# Tuning an antibody interface one residue at a time

The target is an oxo-4-hydroxy-4-carboxy-5-ureidoimidazoline decarboxylase domain-containing protein from Mycobacteriales.

Target sequence: MVMHKGIGLERFNSLPRTRAIHALYSCCCSVTWAEKVADGRPYPDRAALLKAAEVELPALSEADRDRLFDSFVRQEFTERTTELLTRLTRERINRLLGPSDGYPEY

Starting antibody Fv, with its heavy chain (HC) and light chain (LC) each numbered sequentially: VH: EVQLVQSGAEVKKPGASVKVSCKASGYTFTNSVFHWVRQAPGQGLEWIGGIDPDLNLTVYRRKFQGRVTMTADTSTSTVYMELSSLRSEDTAVYYCARYSIDSPTLVWGQGTLVTVSS VL: DVQVTQSPSSLSASVGDRVTITCRSSQSLSSEFIPDPLSWYLHKPGKAPQLLIYEASTRASGVPDRFSGSGSGTDFTLTISSLQPEDFATYYCMQNELMKWTFGQGTKVEIK

Backbone model:
Amino acid sequence: MVMHKGIGLERFNSLPRTRAIHALYSCCCSVTWAEKVADGRPYPDRAALLKAAEVELPALSEADRDRLFDSFVRQEFTERTTELLTRLTRERINRLLGPSDGYPEY
Amino acid sequence: EVQLVQSGAEVKKPGASVKVSCKASGYTFTNSVFHWVRQAPGQGLEWIGGIDPDLNLTVYRRKFQGRVTMTADTSTSTVYMELSSLRSEDTAVYYCARYSIDSPTLVWGQGTLVTVSS
Amino acid sequence: DVQVTQSPSSLSASVGDRVTITCRSSQSLSSEFIPDPLSWYLHKPGKAPQLLIYEASTRASGVPDRFSGSGSGTDFTLTISSLQPEDFATYYCMQNELMKWTFGQGTKVEIK
């Protein structure tokens, strides 16, 4: 099985719900957050997706926030602020989408 | 397009401090993280720390905690790295690098030689 | 903390040779949907590091086709298909998180 990374917005919008939730869980380790963002599809542009994702981050439970920061196991954080969480999640979403059209497939 | 221009070479005595600047030409600091890396003679590249100017957030490698301070001046589009209590092993070329969060790209400064000698 | 280890630490090669450098992360960098945050750099004395490959396999703008990156998870490879005179340098892999970078110890490629 060959998985293509950087799938693009159009393809993200077209994923089956379960797959979209799984993709979003890779960006932020919260099923509740992933469901809310997935159910807001289709997004008209990248900015709309990023805004929807950001709006839902303050509602994360303490356990979900800790789980997300722990998922960045390669980093040490002395502050676990919502602003930092937003930056990290935004960066992961940008990498999930990749270039506007995603990467070529072969 | 984006260029990072660092301050000139420095010669310092042990125990002194050095402050290296890194100016981004024609650029604002939105959605960027600036990193500092050094290379001592005969050694590999060593990450020192990073700064997110929008959040005023710094992360320093533990080895440098307590001796390094990174700051940013958004009005001049400049980031700074100050290293105190210098020793001879701090002799190195110091580089800044800018990572763009929204358009994952990386740009390096030209490097600044800091020499610590008695 | 994640550790990143390169192999070999040095090698000798001739112009035209195929060169392979490996990089191993102490923890898996893999995700199903998000590219592995592993980069490759070329560094020559007196010059800034030059980005060659990012996200494990994506060639940076202006980098010649002879450079390619592959691998995922814990094992990554930089390949130079036909070594050129300007390619004698030290090469670094680097795991990059947004706020923390980890360099491998470097691989010096020397002329034979």

Every structure and every effect on binding described here came from computation, not from measurement.

## 1. LC E32→L

Substituting LC E32→L in CDR-L1 was predicted to weaken binding relative to the starting design, which remained the current lead. The glutamate had formed a salt bridge with target R19 and a hydrogen bond to target H22, neither of which a leucine side chain can make. Their loss is a likely cause, although the mutant could not be placed reliably on the target.

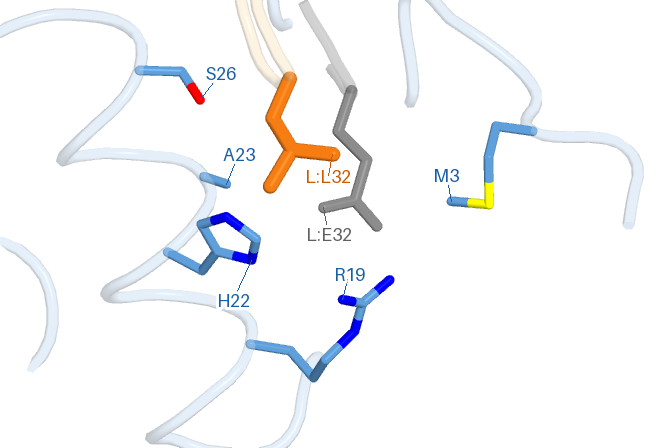
LC E32→L is overlaid on the earlier pose, with the old side chain in gray, the new one in orange and target residues including R19 and H22 in blue. Only one of the repeated predictions is pictured each time, with dashes for its possible hydrogen bonds; a bond that most other predictions lack is treated as absent in the text.

## 2. LC S31→G

The neighboring substitution, LC S31→G, underperformed in silico and was dropped. The serine had only grazed target S26, and the mutant had no dependable pose, so contacts explain little. Glycine allows more backbone freedom and may have loosened CDR-L1.

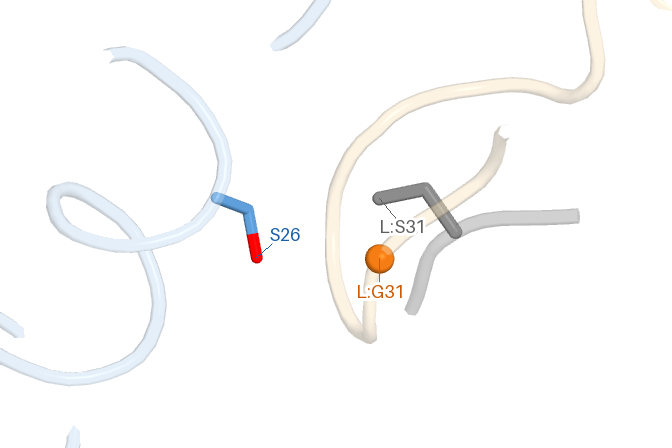
LC S31→G is shown beside target S26.

## 3. LC D36→Y

Further along CDR-L1, LC D36→Y left predicted binding about the same and was not kept. The aspartate had brushed target R95, while the tyrosine found no consistent partner. Contacts appeared elsewhere, including HC L55 with target L84 and LC M99 with target F77, but brought no net benefit.

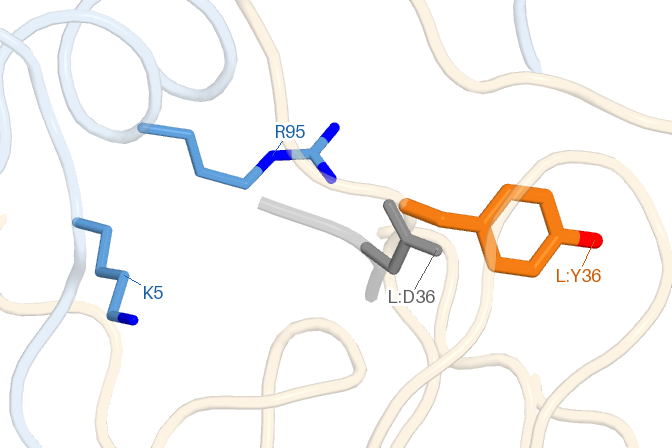
LC D36→Y is shown with target K5 and R95.

## 4. LC I34→H

LC I34→H, also in CDR-L1, was expected to hurt binding, so the current lead stood. The isoleucine had nestled against target S26, C27, R92 and R95, whereas the mutant's placement was uncertain. Arginine has a hydrocarbon stem beneath its charged tip, and such surroundings may suit an aliphatic side chain better than a polar ring.

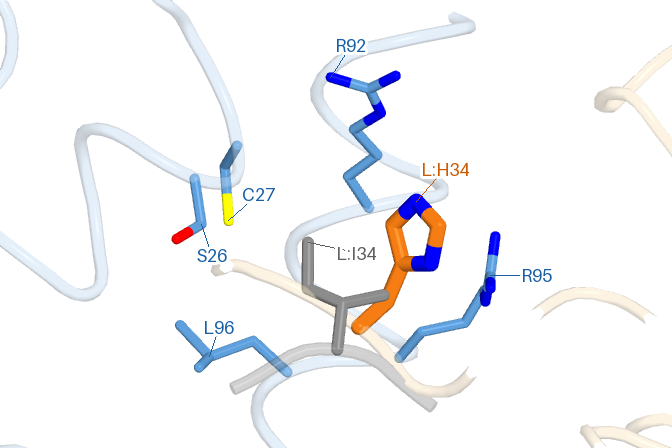
LC I34→H is overlaid on the earlier pose among target S26, C27, R92, R95 and L96.

## 5. LC I34→W

At the same position, LC I34→W underperformed the current lead in silico and was discarded. Again, no trustworthy pose emerged. Tryptophan is largely hydrophobic but much bulkier than isoleucine, which suggests that this site cares about size and shape as well as polarity.

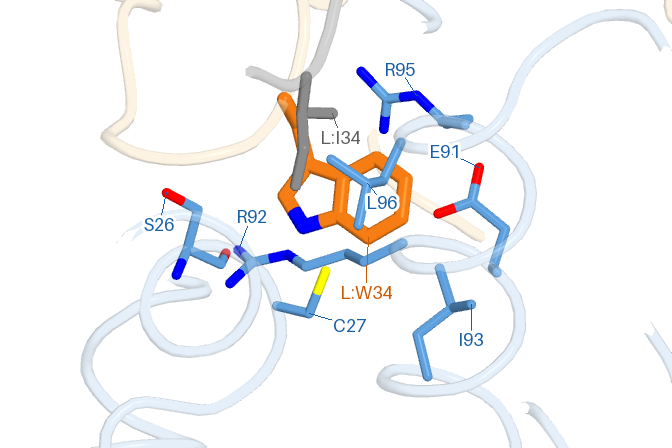
LC I34→W is overlaid on the earlier pose near target S26, C27, R92 and R95.

## 6. LC K100→A

In CDR-L3, LC K100→A made no appreciable difference to predicted binding and was not adopted. Alanine rested against target Q75, as lysine had. Elsewhere, LC E97 lost its contact with that residue, while HC Y99 and the LC N96 backbone gained hydrogen bonds to target R95. In this setting, the long, charged side chain appeared dispensable.

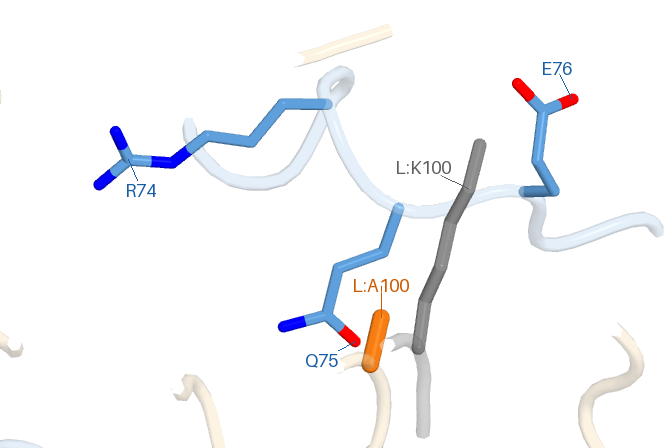
LC K100→A is shown with target R74, Q75 and E76.

## 7. LC S28→Q

The CDR-L1 mutant LC S28→Q performed on a par with the current lead in silico, and serine was retained. The serine had lain just within reach of target R74, and the longer glutamine made no lasting target contact. Extra length offers little unless it brings a side chain to a partner.

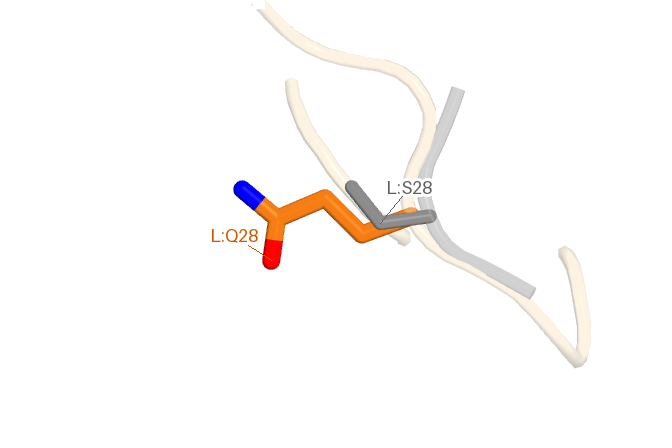
LC S28→Q is shown with no target residue close enough to draw.

## 8. LC E32→Y

LC E32→Y in CDR-L1 was predicted to weaken binding and was set aside. The mutant could not be positioned with confidence. Tyrosine can form hydrogen bonds, but like leucine it cannot replace the salt bridge to target R19. Together, the two mutants point to the negative charge as the valuable feature.

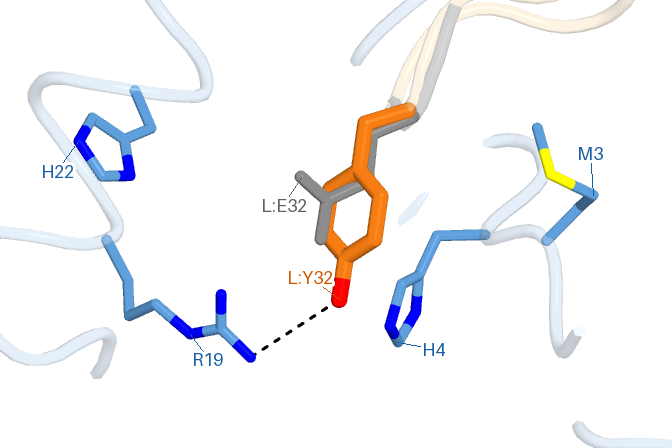
LC E32→Y is shown with target M3, H4, R19 and H22.

## 9. HC L55→V

Predicted binding was essentially unchanged by HC L55→V in CDR-H2, so leucine stayed. Valine lay against target E83 and R87 just as leucine had, suggesting that a shorter aliphatic side chain can do the same job here.

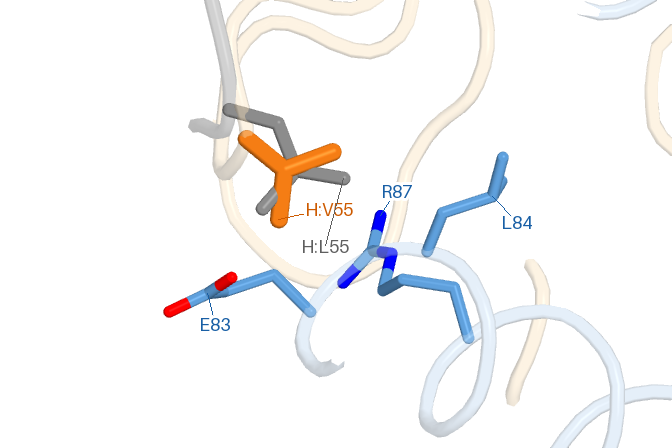
HC L55→V is shown with target E83, L84 and R87.

## 10. LC F33→W

LC F33→W in CDR-L1 was predicted to strengthen binding, and this mutant became the current lead. Phenylalanine had contacted target H22, A23 and L96. Tryptophan kept those partners, extended to target L15, R19 and S26, and formed a hydrogen bond with H22. A backbone hydrogen bond also appeared between HC I101 and target N94.

The larger indole ring probably covered this mostly helical surface more completely, while offering an NH donor that phenylalanine lacks. Tryptophan had been disfavored just one position along, so room for bulk has to be judged site by site.

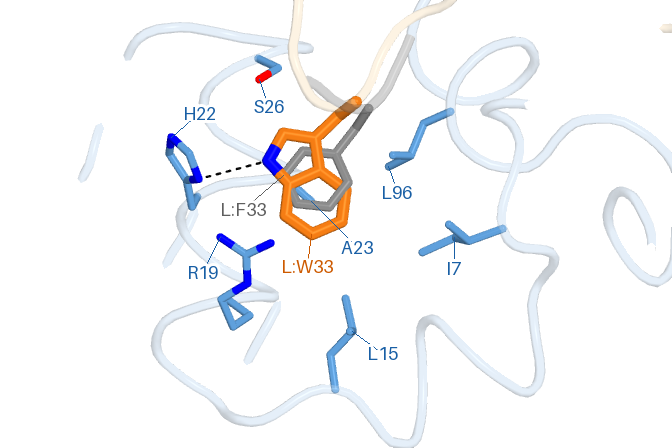
LC F33→W is shown among target L15, R19, H22, A23, S26 and L96.

## 11. LC L98→N

Added to LC F33→W, the CDR-L3 substitution LC L98→N outperformed the current lead in silico and was carried forward. Leucine had leaned on target R87 and L88. Asparagine stayed against L88 and reached target V73, hydrogen bonding to its backbone. A small amide may be favored because it can satisfy a main-chain polar group, which a hydrocarbon cannot.

The wider interface shifted too. HC V59 met target F77, and LC D1 and S28 gained hydrogen bonds to target E76 and R74, respectively. Meanwhile, HC D54 and D102 lost their salt bridges to target R87 and R90, and HC Y99 lost its hydrogen bond to target E91. The benefit may therefore reflect the whole rearrangement.

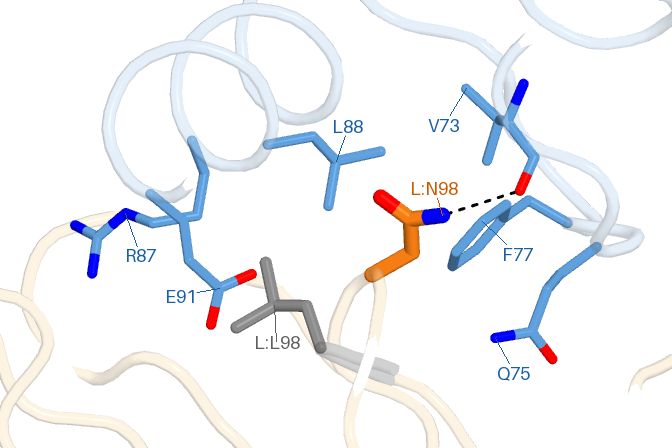
LC L98→N is shown with target V73, Q75, F77, R87, L88 and E91.

## 12. HC L55→I

HC L55→I in CDR-H2 was expected neither to help nor to hurt, and was not kept. Leucine touched target R87 in the current lead, whereas isoleucine touched target E83, and the hydrogen bond from LC N98 to target V73 disappeared. As with valine, the position seemed tolerant of a change in aliphatic shape.

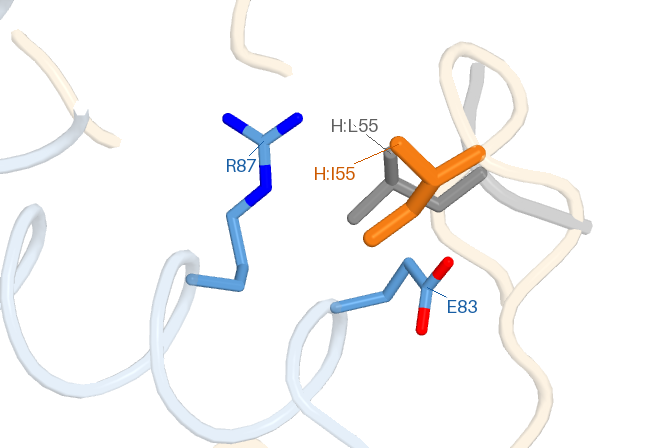
HC L55→I is shown with target E83 and R87.

## 13. LC K100→A

Made this time alongside LC W33 and N98, LC K100→A was predicted to weaken binding and was rejected. In the current lead, this CDR-L3 lysine lay against target Q75 and F77 and hydrogen bonded to the target E76 backbone. Alanine touched only target F72. The hydrogen bonds from LC D1 and S28 were also lost, as was the salt bridge from LC E97 to target R74.

The same substitution had been neutral in mutant 6. The lysine had apparently acquired a larger role as the interface changed, so a result obtained on one lead need not hold on the next.

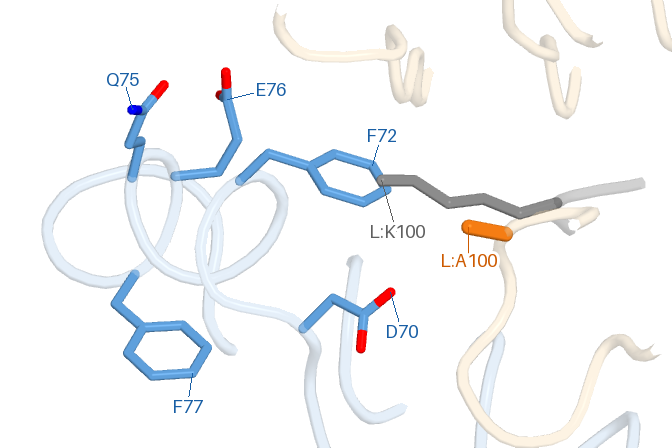
LC K100→A is shown with target D70, F72, Q75, E76 and F77.

## 14. LC K100→V

LC K100→V underperformed in silico, leaving lysine in place. Valine preserved the contact with target Q75 but not those with E76 and F77, and the links from LC S28 and E97 to target R74 again disappeared. Both short, nonpolar replacements probably lacked the reach and hydrogen-bonding ability that this site now favored.

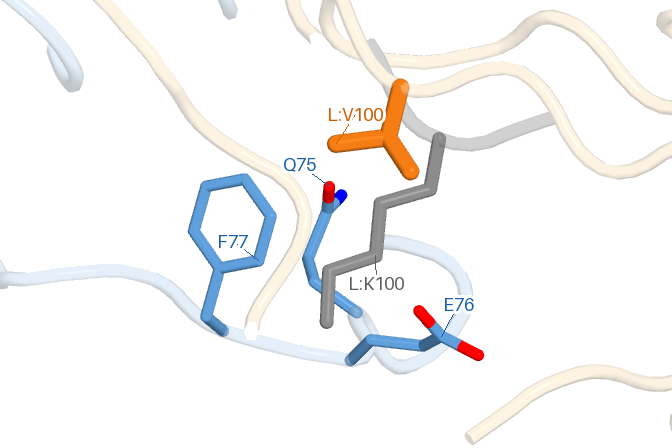
LC K100→V is shown with target Q75, E76 and F77.

## 15. LC P35→W

In CDR-L1, LC P35→W was predicted to weaken binding greatly and was discarded. Proline had sat against target K5 and R95. Tryptophan left R95 and lay along target H4, K5 and G6, hydrogen bonding to the K5 backbone. In CDR-L3, LC N98 lost its hold on target V73, and LC E97 lost a backbone hydrogen bond to target Q75.

Proline restricts the backbone, so exchanging it for a bulky residue may have altered the loop and the seating of the antibody. New local contacts do not guarantee a better interface overall.

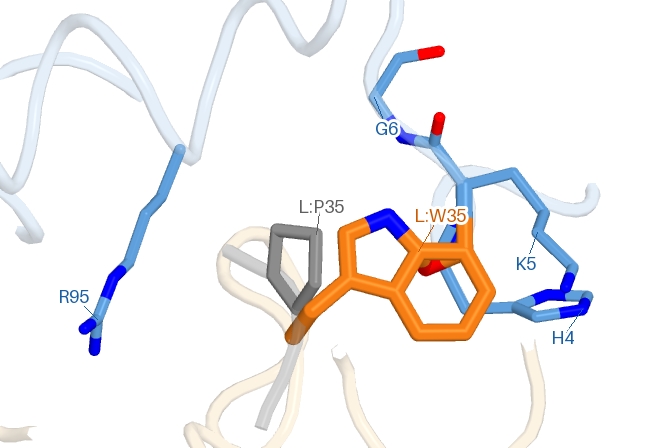
LC P35→W is shown with target H4, K5, G6 and R95.

## 16. LC I34→L

The CDR-L1 substitution LC I34→L was expected to help binding, and it joined LC F33→W + L98→N in the current lead. Leucine kept isoleucine's contacts with target S26, R92, R95 and L96 but gave up C27. Nearby, LC P35 gained a backbone hydrogen bond to target R95, and LC P37 settled against the same arginine. LC T58 gained a hydrogen bond to target H4, while LC E97 lost bonds to target R74 and Q75.

Unlike histidine or tryptophan, leucine preserves the size and aliphatic character of isoleucine. Moving the branch one carbon away from the backbone may have let the surrounding loop fit better.

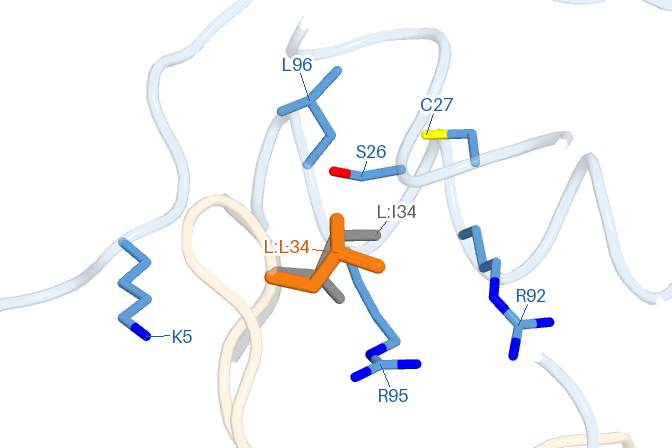
LC I34→L is shown among target K5, S26, C27, R92, R95 and L96.

## 17. HC T105→R

HC T105→R in CDR-H3 roughly matched the current lead in silico and was not adopted. Threonine had no persistent target contact, and arginine only skimmed target P99. HC L55 gained a contact with target E83, while HC I101 lost target R87 and LC T58 lost target H4. The added charge found no evident partner.

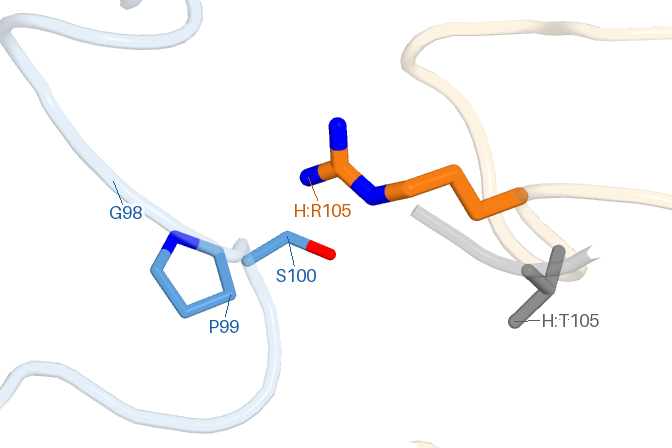
HC T105→R is shown with target G98, P99 and S100.

## The final design and what the target favors

The best design carried LC F33→W + I34→L + L98→N with an unchanged HC. It far outperformed the starting design in silico, and its interface was modelled with confidence.

Final sequence: VH: EVQLVQSGAEVKKPGASVKVSCKASGYTFTNSVFHWVRQAPGQGLEWIGGIDPDLNLTVYRRKFQGRVTMTADTSTSTVYMELSSLRSEDTAVYYCARYSIDSPTLVWGQGTLVTVSS VL: DVQVTQSPSSLSASVGDRVTITCRSSQSLSSEWLPDPLSWYLHKPGKAPQLLIYEASTRASGVPDRFSGSGSGTDFTLTISSLQPEDFATYYCMQNENMKWTFGQGTKVEIK

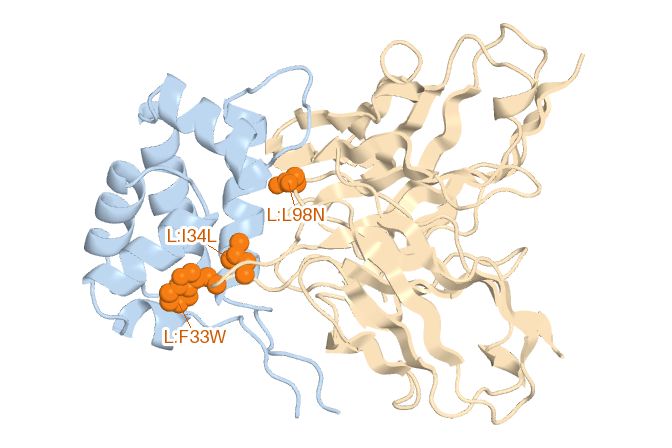
The final complex is shown with the target in pale blue, the binder in pale orange and the side chains of LC F33→W + I34→L + L98→N as orange spheres.

The predictions favor a CDR-L1 that fits closely against the target helices bearing R19 to S26 and R92 to L96. That means glutamate at LC 32 to pair with target R19, a broad aromatic tryptophan at LC 33, and a medium-sized aliphatic residue, preferably leucine, at LC 34. They also favor keeping LC S31 and P35, possibly to preserve the loop's shape.

In CDR-L3, the predictions favor polar side chains that reach the backbone of the target's V73 to F77 loop: asparagine at LC 98 for V73 and, in that setting, lysine at LC 100 for E76. The final model also paired LC E97 with target R92 and R95, and HC D52 with target R87, although neither acidic residue was varied. HC 55 accepted either aliphatic alternative tried, and larger side chains at the peripheral LC 28, LC 36 and HC 105 brought no predicted gain.

The changes to avoid, according to the predictions, are glycine at LC 31, loss of the charge at LC 32, aromatic rings at LC 34, a short nonpolar residue at LC 100 once lysine engages the target backbone, and above all tryptophan in place of LC P35.